# Refining a nanobody against a Helicobacter thioredoxin-like protein

The target is a thioredoxin-like fold domain-containing protein from Helicobacter.

Target sequence: MPRTQSLLHIICAIALCGALGGCKDSEDSTLQANELDKKTYAGLEDVFLDTGVIETKGKYMLLVFGANGCTYCENLKSDIKAQPNLREKLGEHFSAYYINTSYSKLHTFRIGEGATLQEHSIPTRKLAEIYRIGPTPTLVFATKDGRTILTYPSYLPPKQFNALLDFIAQGSWQKANGDDRQIATMLQQHLQAL

Starting nanobody, numbered sequentially rather than by an antibody scheme: QVQLQESGGGLVQAGGSLRLSCAASGTTSGIIIAGWYRQAPGKEREFVATILSFGNTNYADSVKGRFTISRDNAKNTVYLQMNSLKPEDTAVYYCAVISLLDPGKYYWGQGTQVTVSS

In silico complex, binder last:
Amino acid sequence: MPRTQSLLHIICAIALCGALGGCKDSEDSTLQANELDKKTYAGLEDVFLDTGVIETKGKYMLLVFGANGCTYCENLKSDIKAQPNLREKLGEHFSAYYINTSYSKLHTFRIGEGATLQEHSIPTRKLAEIYRIGPTPTLVFATKDGRTILTYPSYLPPKQFNALLDFIAQGSWQKANGDDRQIATMLQQHLQAL
Amino acid sequence: QVQLQESGGGLVQAGGSLRLSCAASGTTSGIIIAGWYRQAPGKEREFVATILSFGNTNYADSVKGRFTISRDNAKNTVYLQMNSLKPEDTAVYYCAVISLLDPGKYYWGQGTQVTVSS
Repeated sequence: MPRTQSLLHIICAIALCGALGGCKDSEDSTLQANELDKKTYAGLEDVFLDTGVIETKGKYMLLVFGANGCTYCENLKSDIKAQPNLREKLGEHFSAYYINTSYSKLHTFRIGEGATLQEHSIPTRKLAEIYRIGPTPTLVFATKDGRTILTYPSYLPPKQFNALLDFIAQGSWQKANGDDRQIATMLQQHLQAL
Repeated sequence: QVQLQESGGGLVQAGGSLRLSCAASGTTSGIIIAGWYRQAPGKEREFVATILSFGNTNYADSVKGRFTISRDNAKNTVYLQMNSLKPEDTAVYYCAVISLLDPGKYYWGQGTQVTVSS
């Protein structure tokens, strides 16, 4: 019995699997997975780039890891849809990607600069493991050469999200000289002062 | 690390109320998500409620309107007010937090038993 994962099991009736049980882990056709992945950020294609190729394009990179059934993920997307200032700031200063961990696809991941530029084909699950994603949404900010600046493992309301974008884009984190704990402390102070 | 201690569980009749507390100690300055989860015998641990640094809350559908999560930042304590309790709310309730200082890791308490009799 064929089944899309989870959602049909919830309403169901019953399930079907191809090679073995666990339809939830069976990858759908590449076309179906790509279609479902794109639907995740429908209406935000002007903000979130196609995840087939993930690269900085000379900007800060933002990876937003989300999942199906994630209420806070939907809140974040709704906030961006509703607020032109957030969309403008994201488009101007960030190469932003929405990565739905509920679907598995291959991503071409390009990071580095000049002689250190590297390209890897990475499935979604492995990408989430590399960034050690726990809750959703999780926001990963990286430099123009792909080094992680900050991982924010939570939703932020629009005012705080806007301030976080400014904190990254204005370079405030550079004062920490690569000290991750200091970056986190500086950010918390920045957000509390709002 | 962060250490978590739950309290306030117990036996209560259906329709009754309980208030759970979760006291956080250790390196608490970075906590940005706190939540409650529960596990009934023979079942998987399930989400109950979360509260974020800026006050946003989220609830499982099964508890929405009956349970309220809140926190006191000065005391580093998270609360779960449980009203209109039902026998199906019987479970071990666990507190969990996530810190900005260790963003991929959940810190868990030991749990407190809630038993709702018919």

Every structure and every effect on binding described here is a computational prediction, not a measurement.

## The binder's CDR2 and CDR3 loops

Round 1 changes binder Gly104 to Asn in CDR3, where the glycine only grazes target Arg132 and Gly134. Which is predicted to bind more tightly, the variant or the starting nanobody?

Result: Neither; they look about equivalent, so the starting nanobody remains the working design. Asn104 rests against target Arg132 and hydrogen-bonds to the backbone of Tyr131 and Arg132, while binder Tyr106 loses touch with target Gly134. The new bonds may do little more than replace bonds to water.

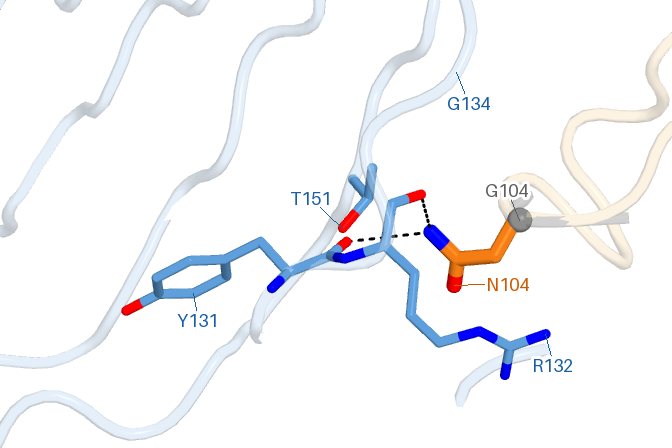
Gly104 to Asn near target Tyr131, Arg132 and Gly134, with the old residue in gray, the new in orange and the target's residues in blue. Throughout, dashed lines are the polar contacts of just the one model drawn; a bond that most other predictions lack is treated as absent in the text.

Round 2 pairs Gly104 to Asn with Leu52 to Thr in CDR2. The leucine lies against target Tyr72 and Tyr155. Would you expect the pair to push affinity up or down?

Result: Far down, in the prediction, and the variant cannot be placed on the target with confidence. Since Asn104 alone makes little difference, Thr52 is the likely cause. Threonine is shorter and more polar than leucine, and probably covers the aromatic rings poorly.

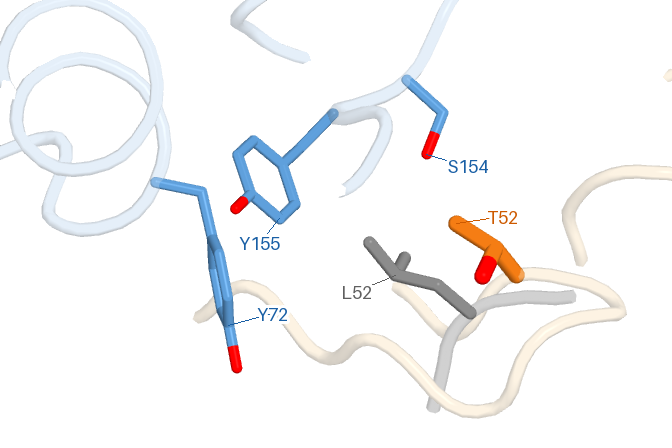
Leu52 to Thr, with target Tyr72, Ser154 and Tyr155.

Round 3 tries Leu52 to Met, keeping a hydrophobic side chain beside the same target tyrosines. Is this variant predicted to be a stronger binder?

Result: No, a much weaker one, again without a reliable binding arrangement. Taken together, threonine and methionine suggest that this site needs leucine's shape as well as its greasiness. Methionine is unbranched and more flexible, so it may fit less snugly and cost more to hold still.

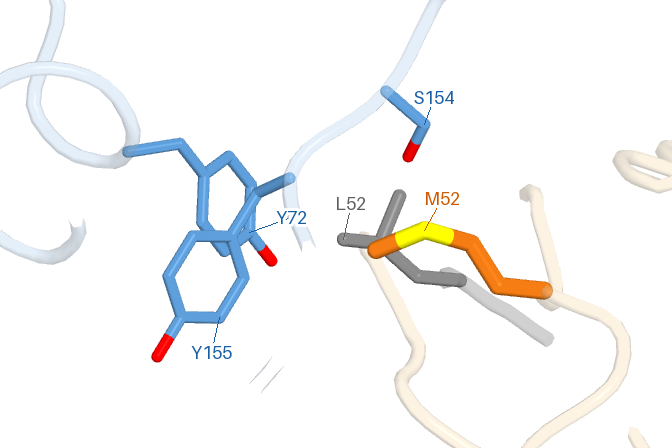
Leu52 to Met, with target Tyr72, Ser154 and Tyr155.

Round 4 changes Leu100 to Arg in CDR3. The leucine nestles among target Tyr152, Ala184 and Gln188, where a strand meets a helix. In the model, does this substitution tighten or loosen the complex?

Result: It loosens the modelled complex greatly, leaving no trustworthy contacts to inspect. Arginine is long and charged, and a partly hydrophobic site probably offers it neither room nor compensation for shedding water.

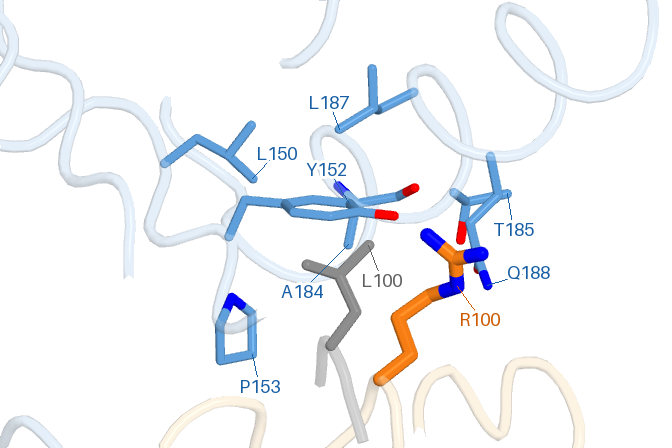
Leu100 to Arg, overlaid on the earlier design's pose, with target Tyr152, Ala184, Leu187 and Gln188.

Round 5 changes Asn56 to Thr in CDR2. The asparagine touches target Tyr72 and Tyr155 and has a backbone hydrogen bond with Tyr72. Does the substitution make the nanobody a weaker binder in the prediction?

Result: Yes, far weaker, and its computed placement becomes uncertain. A backbone bond can still depend on the side chain: threonine branches close to the main chain and may disfavor the loop shape that asparagine allows. The working design is still the starting sequence.

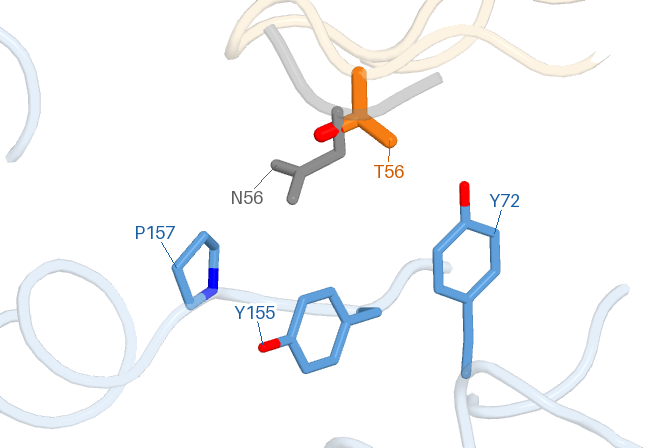
Asn56 to Thr, with target Tyr72, Tyr155 and Pro157.

## Along the target helix around Gln188

Round 6 changes Gly30 to Leu in CDR1, where the glycine just brushes target Gln188. Could this boost binding?

Result: Yes, predicted binding improves, and Leu30 joins the working design. It settles against target Ala184 and Gln188, although binder Tyr106 loses contact with target Gly134 and Pro135. The likely gain comes from covering helix surface that glycine, with no side chain, leaves exposed.

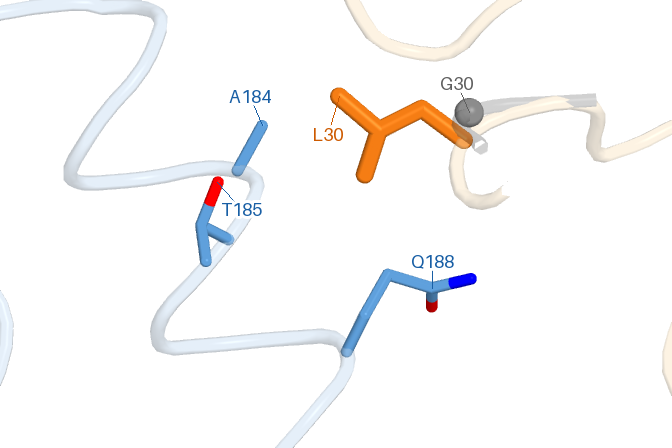
Gly30 to Leu, with target Ala184, Thr185 and Gln188.

Round 7 combines Phe54 to Leu in CDR2 with Leu100 to Val in CDR3. Phe54 lies against target Leu156, Pro157, Gln160 and Leu191, while Leu100 now touches target Tyr152 and Ala184. Which should bind more tightly, this variant or the working design?

Result: The working design, by a wide predicted margin. The variant has no dependable pose. Both substitutions shrink a hydrophobic side chain and could leave gaps, but this round cannot separate their effects.

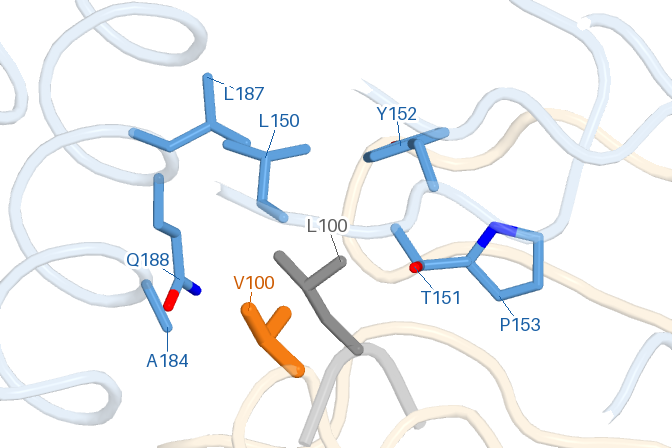
Leu100 to Val, with target Tyr152, Ala184, Leu187 and Gln188.

Round 8 takes Phe54 to Leu alone, replacing the ring that spans target Leu156, Pro157, Gln160 and Leu191. In your view, does affinity go up or down?

Result: Predicted affinity goes sharply down. Leu54 still reaches target Pro157 and Gln160, but not Leu156 or Leu191. Elsewhere, binder Thr50 and Asn58 lose their hydrogen bonds with target Tyr72, and binder Asn56 parts from target Tyr155. The broad ring therefore seems both to fill its own site and to hold CDR2 in position. Its loss could account for round 7, leaving the effect of Val100 unknown.

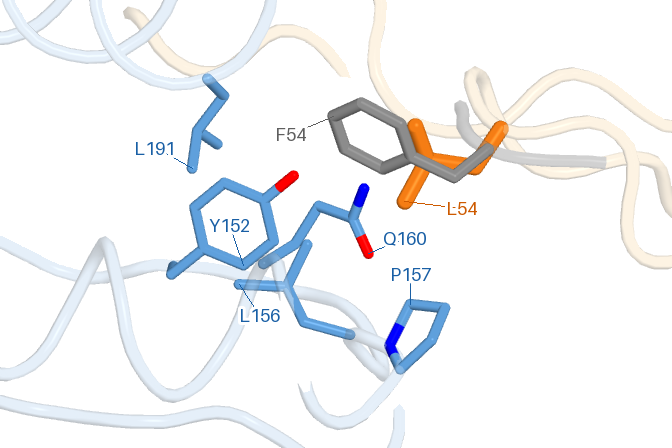
Phe54 to Leu, with target Leu156, Pro157, Gln160 and Leu191.

Round 9 changes Leu100 to Ser, putting a small polar residue where leucine meets target Tyr152 and Ala184. Is this variant a stronger binder?

Result: No, it is predicted to be much weaker, and no convincing complex emerges. With both large arginine and small serine faring badly, the shared problem is plausibly the loss of a well-fitted hydrophobic plug between strand and helix. Leu100 stays.

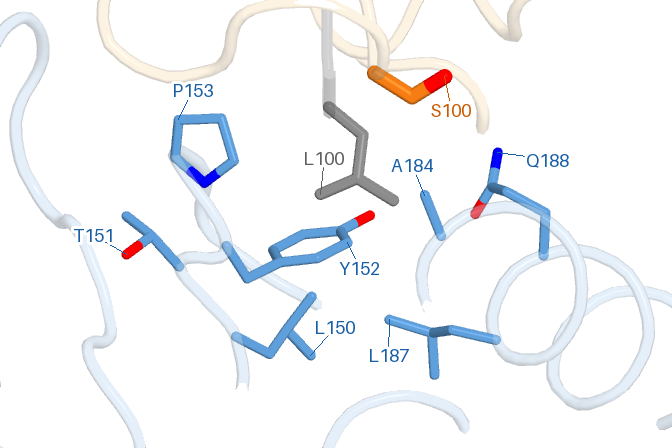
Leu100 to Ser, overlaid on the earlier design's pose, with target Tyr152, Ala184 and Gln188.

## Around target Tyr152

Round 10 makes two CDR1 substitutions, Ile32 to Val and Ile33 to Gly. In the working design, Ile32 touches target Tyr152, and Ile33 touches target Pro135 and Ser154. Does the pair tighten or loosen the modelled complex?

Result: It tightens the modelled complex, and both substitutions are carried forward. Val32 contacts target Tyr152, Pro153 and Ser154, while Gly33 makes no consistent contact. Binder Leu100 regains target Gln188, and binder Tyr106 regains target Pro135. Removing bulk may let the neighboring loops seat better, though neither substitution can be credited alone.

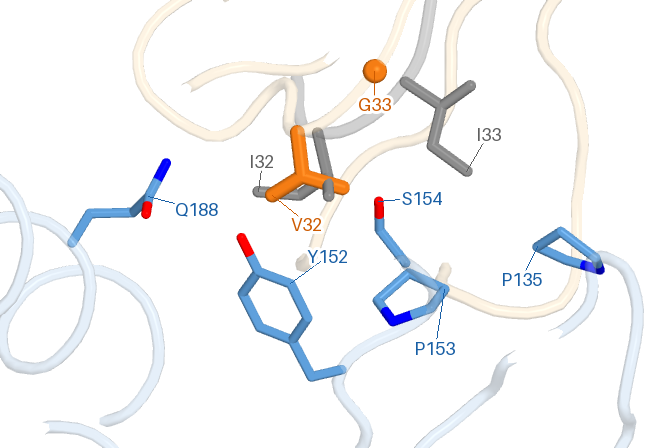
Ile32 to Val and Ile33 to Gly, with target Pro135, Tyr152, Pro153 and Ser154.

Round 11 changes Ser53 to Gln in CDR2. The serine has no lasting contact with the target. Does this make the nanobody a weaker binder?

Result: No, a stronger one by prediction, and Gln53 enters the working design. It hydrogen-bonds to target Tyr152 and Gln188, probably because its longer side chain carries an amide to partners beyond serine's reach. Binder Asp102 also gains a salt bridge with target Arg132, which may contribute, while binder Val32 lets go of target Ser154.

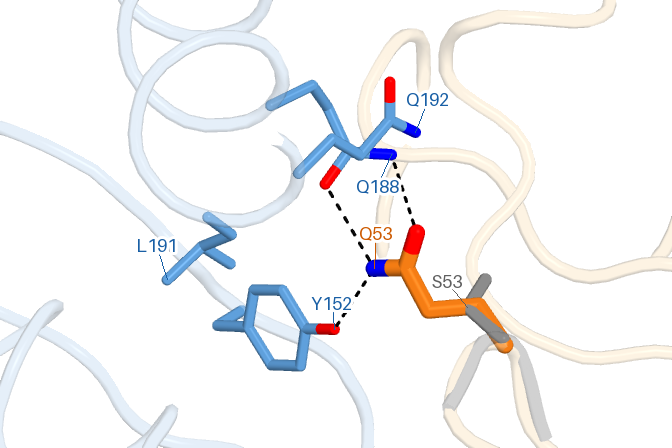
Ser53 to Gln, with target Tyr152, Gln188, Leu191 and Gln192.

Round 12 changes Leu100 to Asp, bringing a negative charge to the leucine's place among target Tyr152, Ala184 and Gln188. Could this boost binding?

Result: No, computed binding falls steeply, and the variant's position on the target is unresolved. Aspartate is branched somewhat like leucine, but burying its charge is costly. Like arginine and serine, it points to a need for nonpolar packing here.

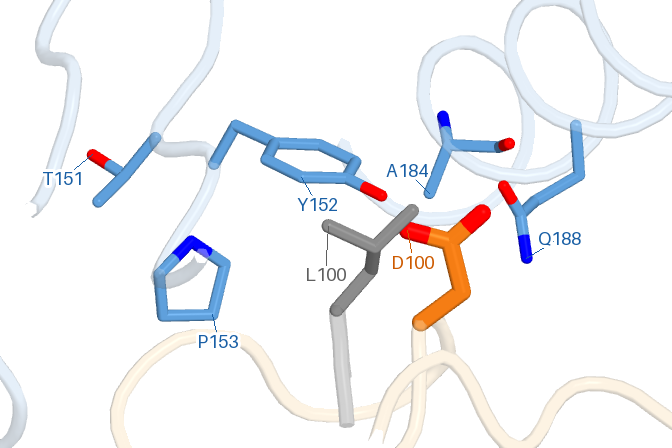
Leu100 to Asp, overlaid on the earlier design's pose, with target Tyr152, Ala184 and Gln188.

## The surface around target Pro135 and Pro153

Round 13 changes Ile98 to Leu in CDR3. The isoleucine sits against target Pro135 and Pro153. Which is expected to bind more tightly, the variant or the working design?

Result: Neither; the predictions are about level, and Ile98 is retained. Leu98 keeps the contact with target Pro135 but loses Pro153. A similarly sized hydrophobic residue seems adequate, perhaps because other binder residues also cover Pro153.

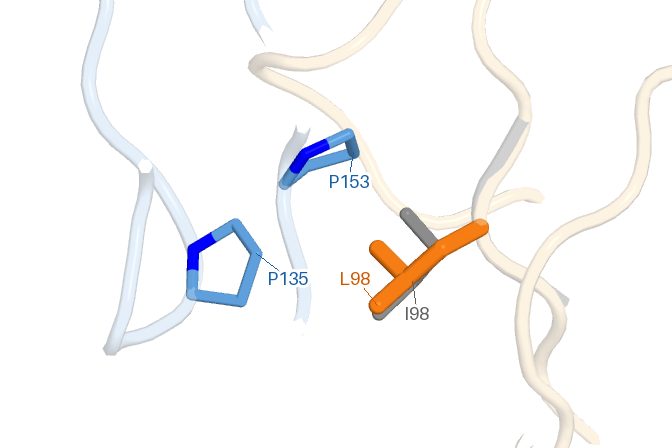
Ile98 to Leu, with target Pro135 and Pro153.

Round 14 changes Pro103 to Asn in CDR3, where the proline rests on target Thr151 and Pro153. Would you say this moves affinity up or down?

Result: Down, according to the model. Asn103 touches target Thr151 and hydrogen-bonds to it and to the backbone of target Tyr131, but no longer meets Pro153. Binder Asp102 loses its salt bridge with target Arg132, and binder Leu30 loses target Gln188. The added hydrogen bonds apparently cannot repay these losses, which may stem from a more flexible loop.

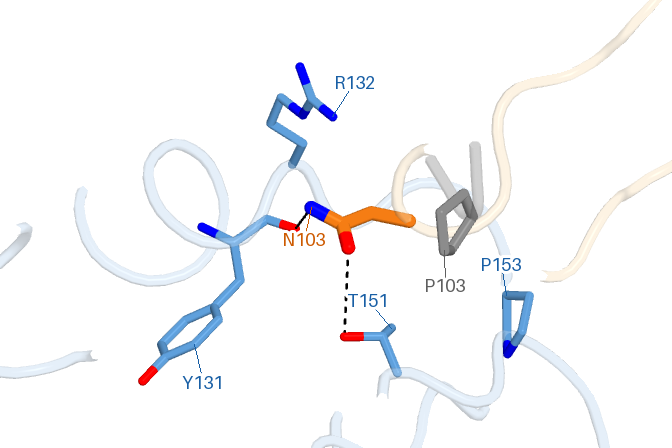
Pro103 to Asn, with target Tyr131, Arg132, Thr151 and Pro153.

Round 15 tries Pro103 to Leu, a nonpolar replacement for the ring that meets target Thr151 and Pro153. Is this variant a stronger binder?

Result: No, it is predicted to be weaker, so Pro103 stays. Leu103 leaves both partners for target Arg3. Binder Val32 regains target Ser154, but the salt bridge from binder Asp102 disappears again. Since polar and nonpolar replacements both lose that bridge, proline's rigid ring probably helps shape this stretch of CDR3.

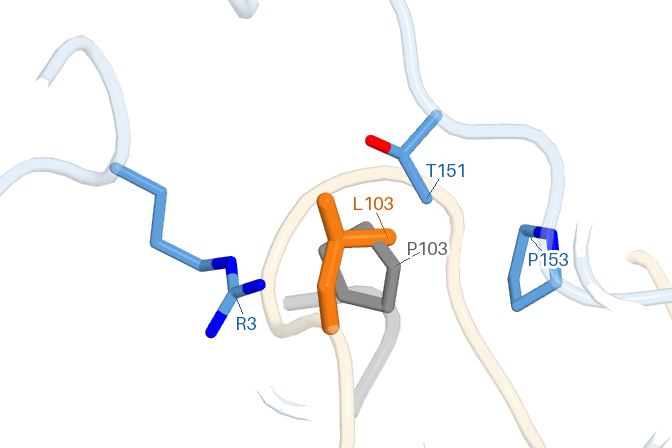
Pro103 to Leu, with target Arg3, Thr151 and Pro153.

Round 16 combines Gln53 to Leu in CDR2 with Tyr106 to Trp in CDR3. Gln53 hydrogen-bonds to target Tyr152 and Gln188, and Tyr106 leans on target Pro135. Does the pair tighten or loosen the complex?

Result: It loosens the modelled complex, and neither substitution is kept. Leu53 only skims target Tyr152, Gln188 and Gln192, while Trp106 stays on target Pro135 and binder Val32 regains target Ser154. The missing hydrogen bonds are a plausible explanation, but an effect of the larger tryptophan cannot be excluded.

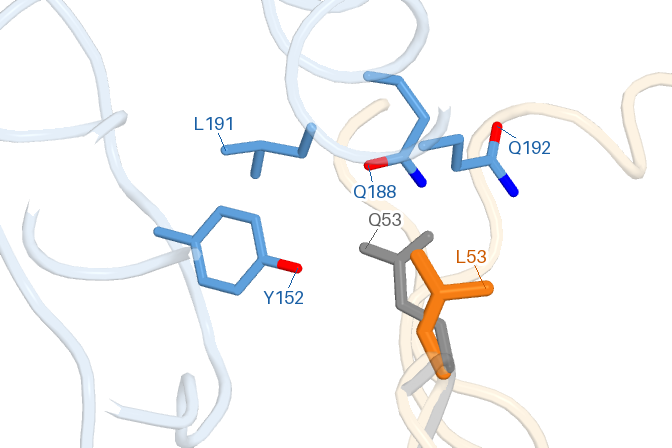
Gln53 to Leu, with target Tyr152, Gln188, Leu191 and Gln192.

## The whole interface

The best design is the working design from round 11, carrying Gly30 to Leu, Ile32 to Val, Ile33 to Gly and Ser53 to Gln. It is predicted to bind far better than the starting nanobody, with a confidently modelled interface.

Final sequence: QVQLQESGGGLVQAGGSLRLSCAASGTTSLIVGAGWYRQAPGKEREFVATILQFGNTNYADSVKGRFTISRDNAKNTVYLQMNSLKPEDTAVYYCAVISLLDPGKYYWGQGTQVTVSS

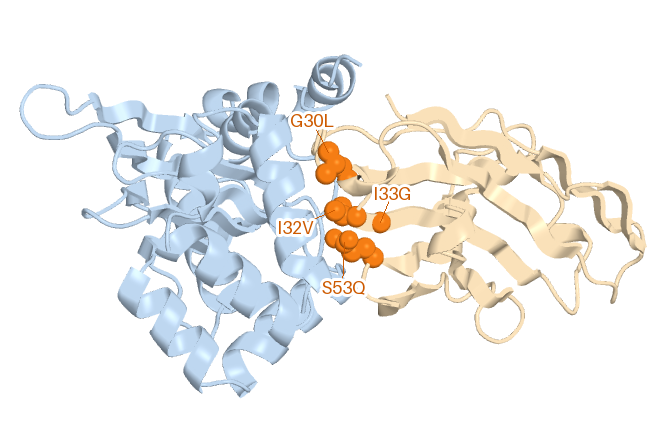
The whole final complex, with the target in pale blue, the binder in pale orange and the side chains that differ from the start as orange spheres.

The predictions favor a binder built on closely fitted hydrophobic anchors: Leu52 against target Tyr72 and Tyr155, the Phe54 ring reaching target Leu156 and Leu191, and Leu100 between target Tyr152 and the helix at Ala184. They also favor keeping binder Asn56 and Pro103, which probably support loop shape as well as touching the target.

Around that core, they favor a leucine at binder position 30 to cover the target helix, the smaller pair of Val32 and Gly33, and a glutamine at position 53 to hydrogen-bond with target Tyr152 and Gln188. Binder position 98 accepts isoleucine or leucine, and position 104 glycine or asparagine.

The predictions argue against charged or small polar residues at binder position 100, trading the ring at 54 for leucine, and even seemingly mild swaps such as methionine at 52 or threonine at 56. New hydrogen bonds look most useful when they come from a previously idle position and leave the anchors in place.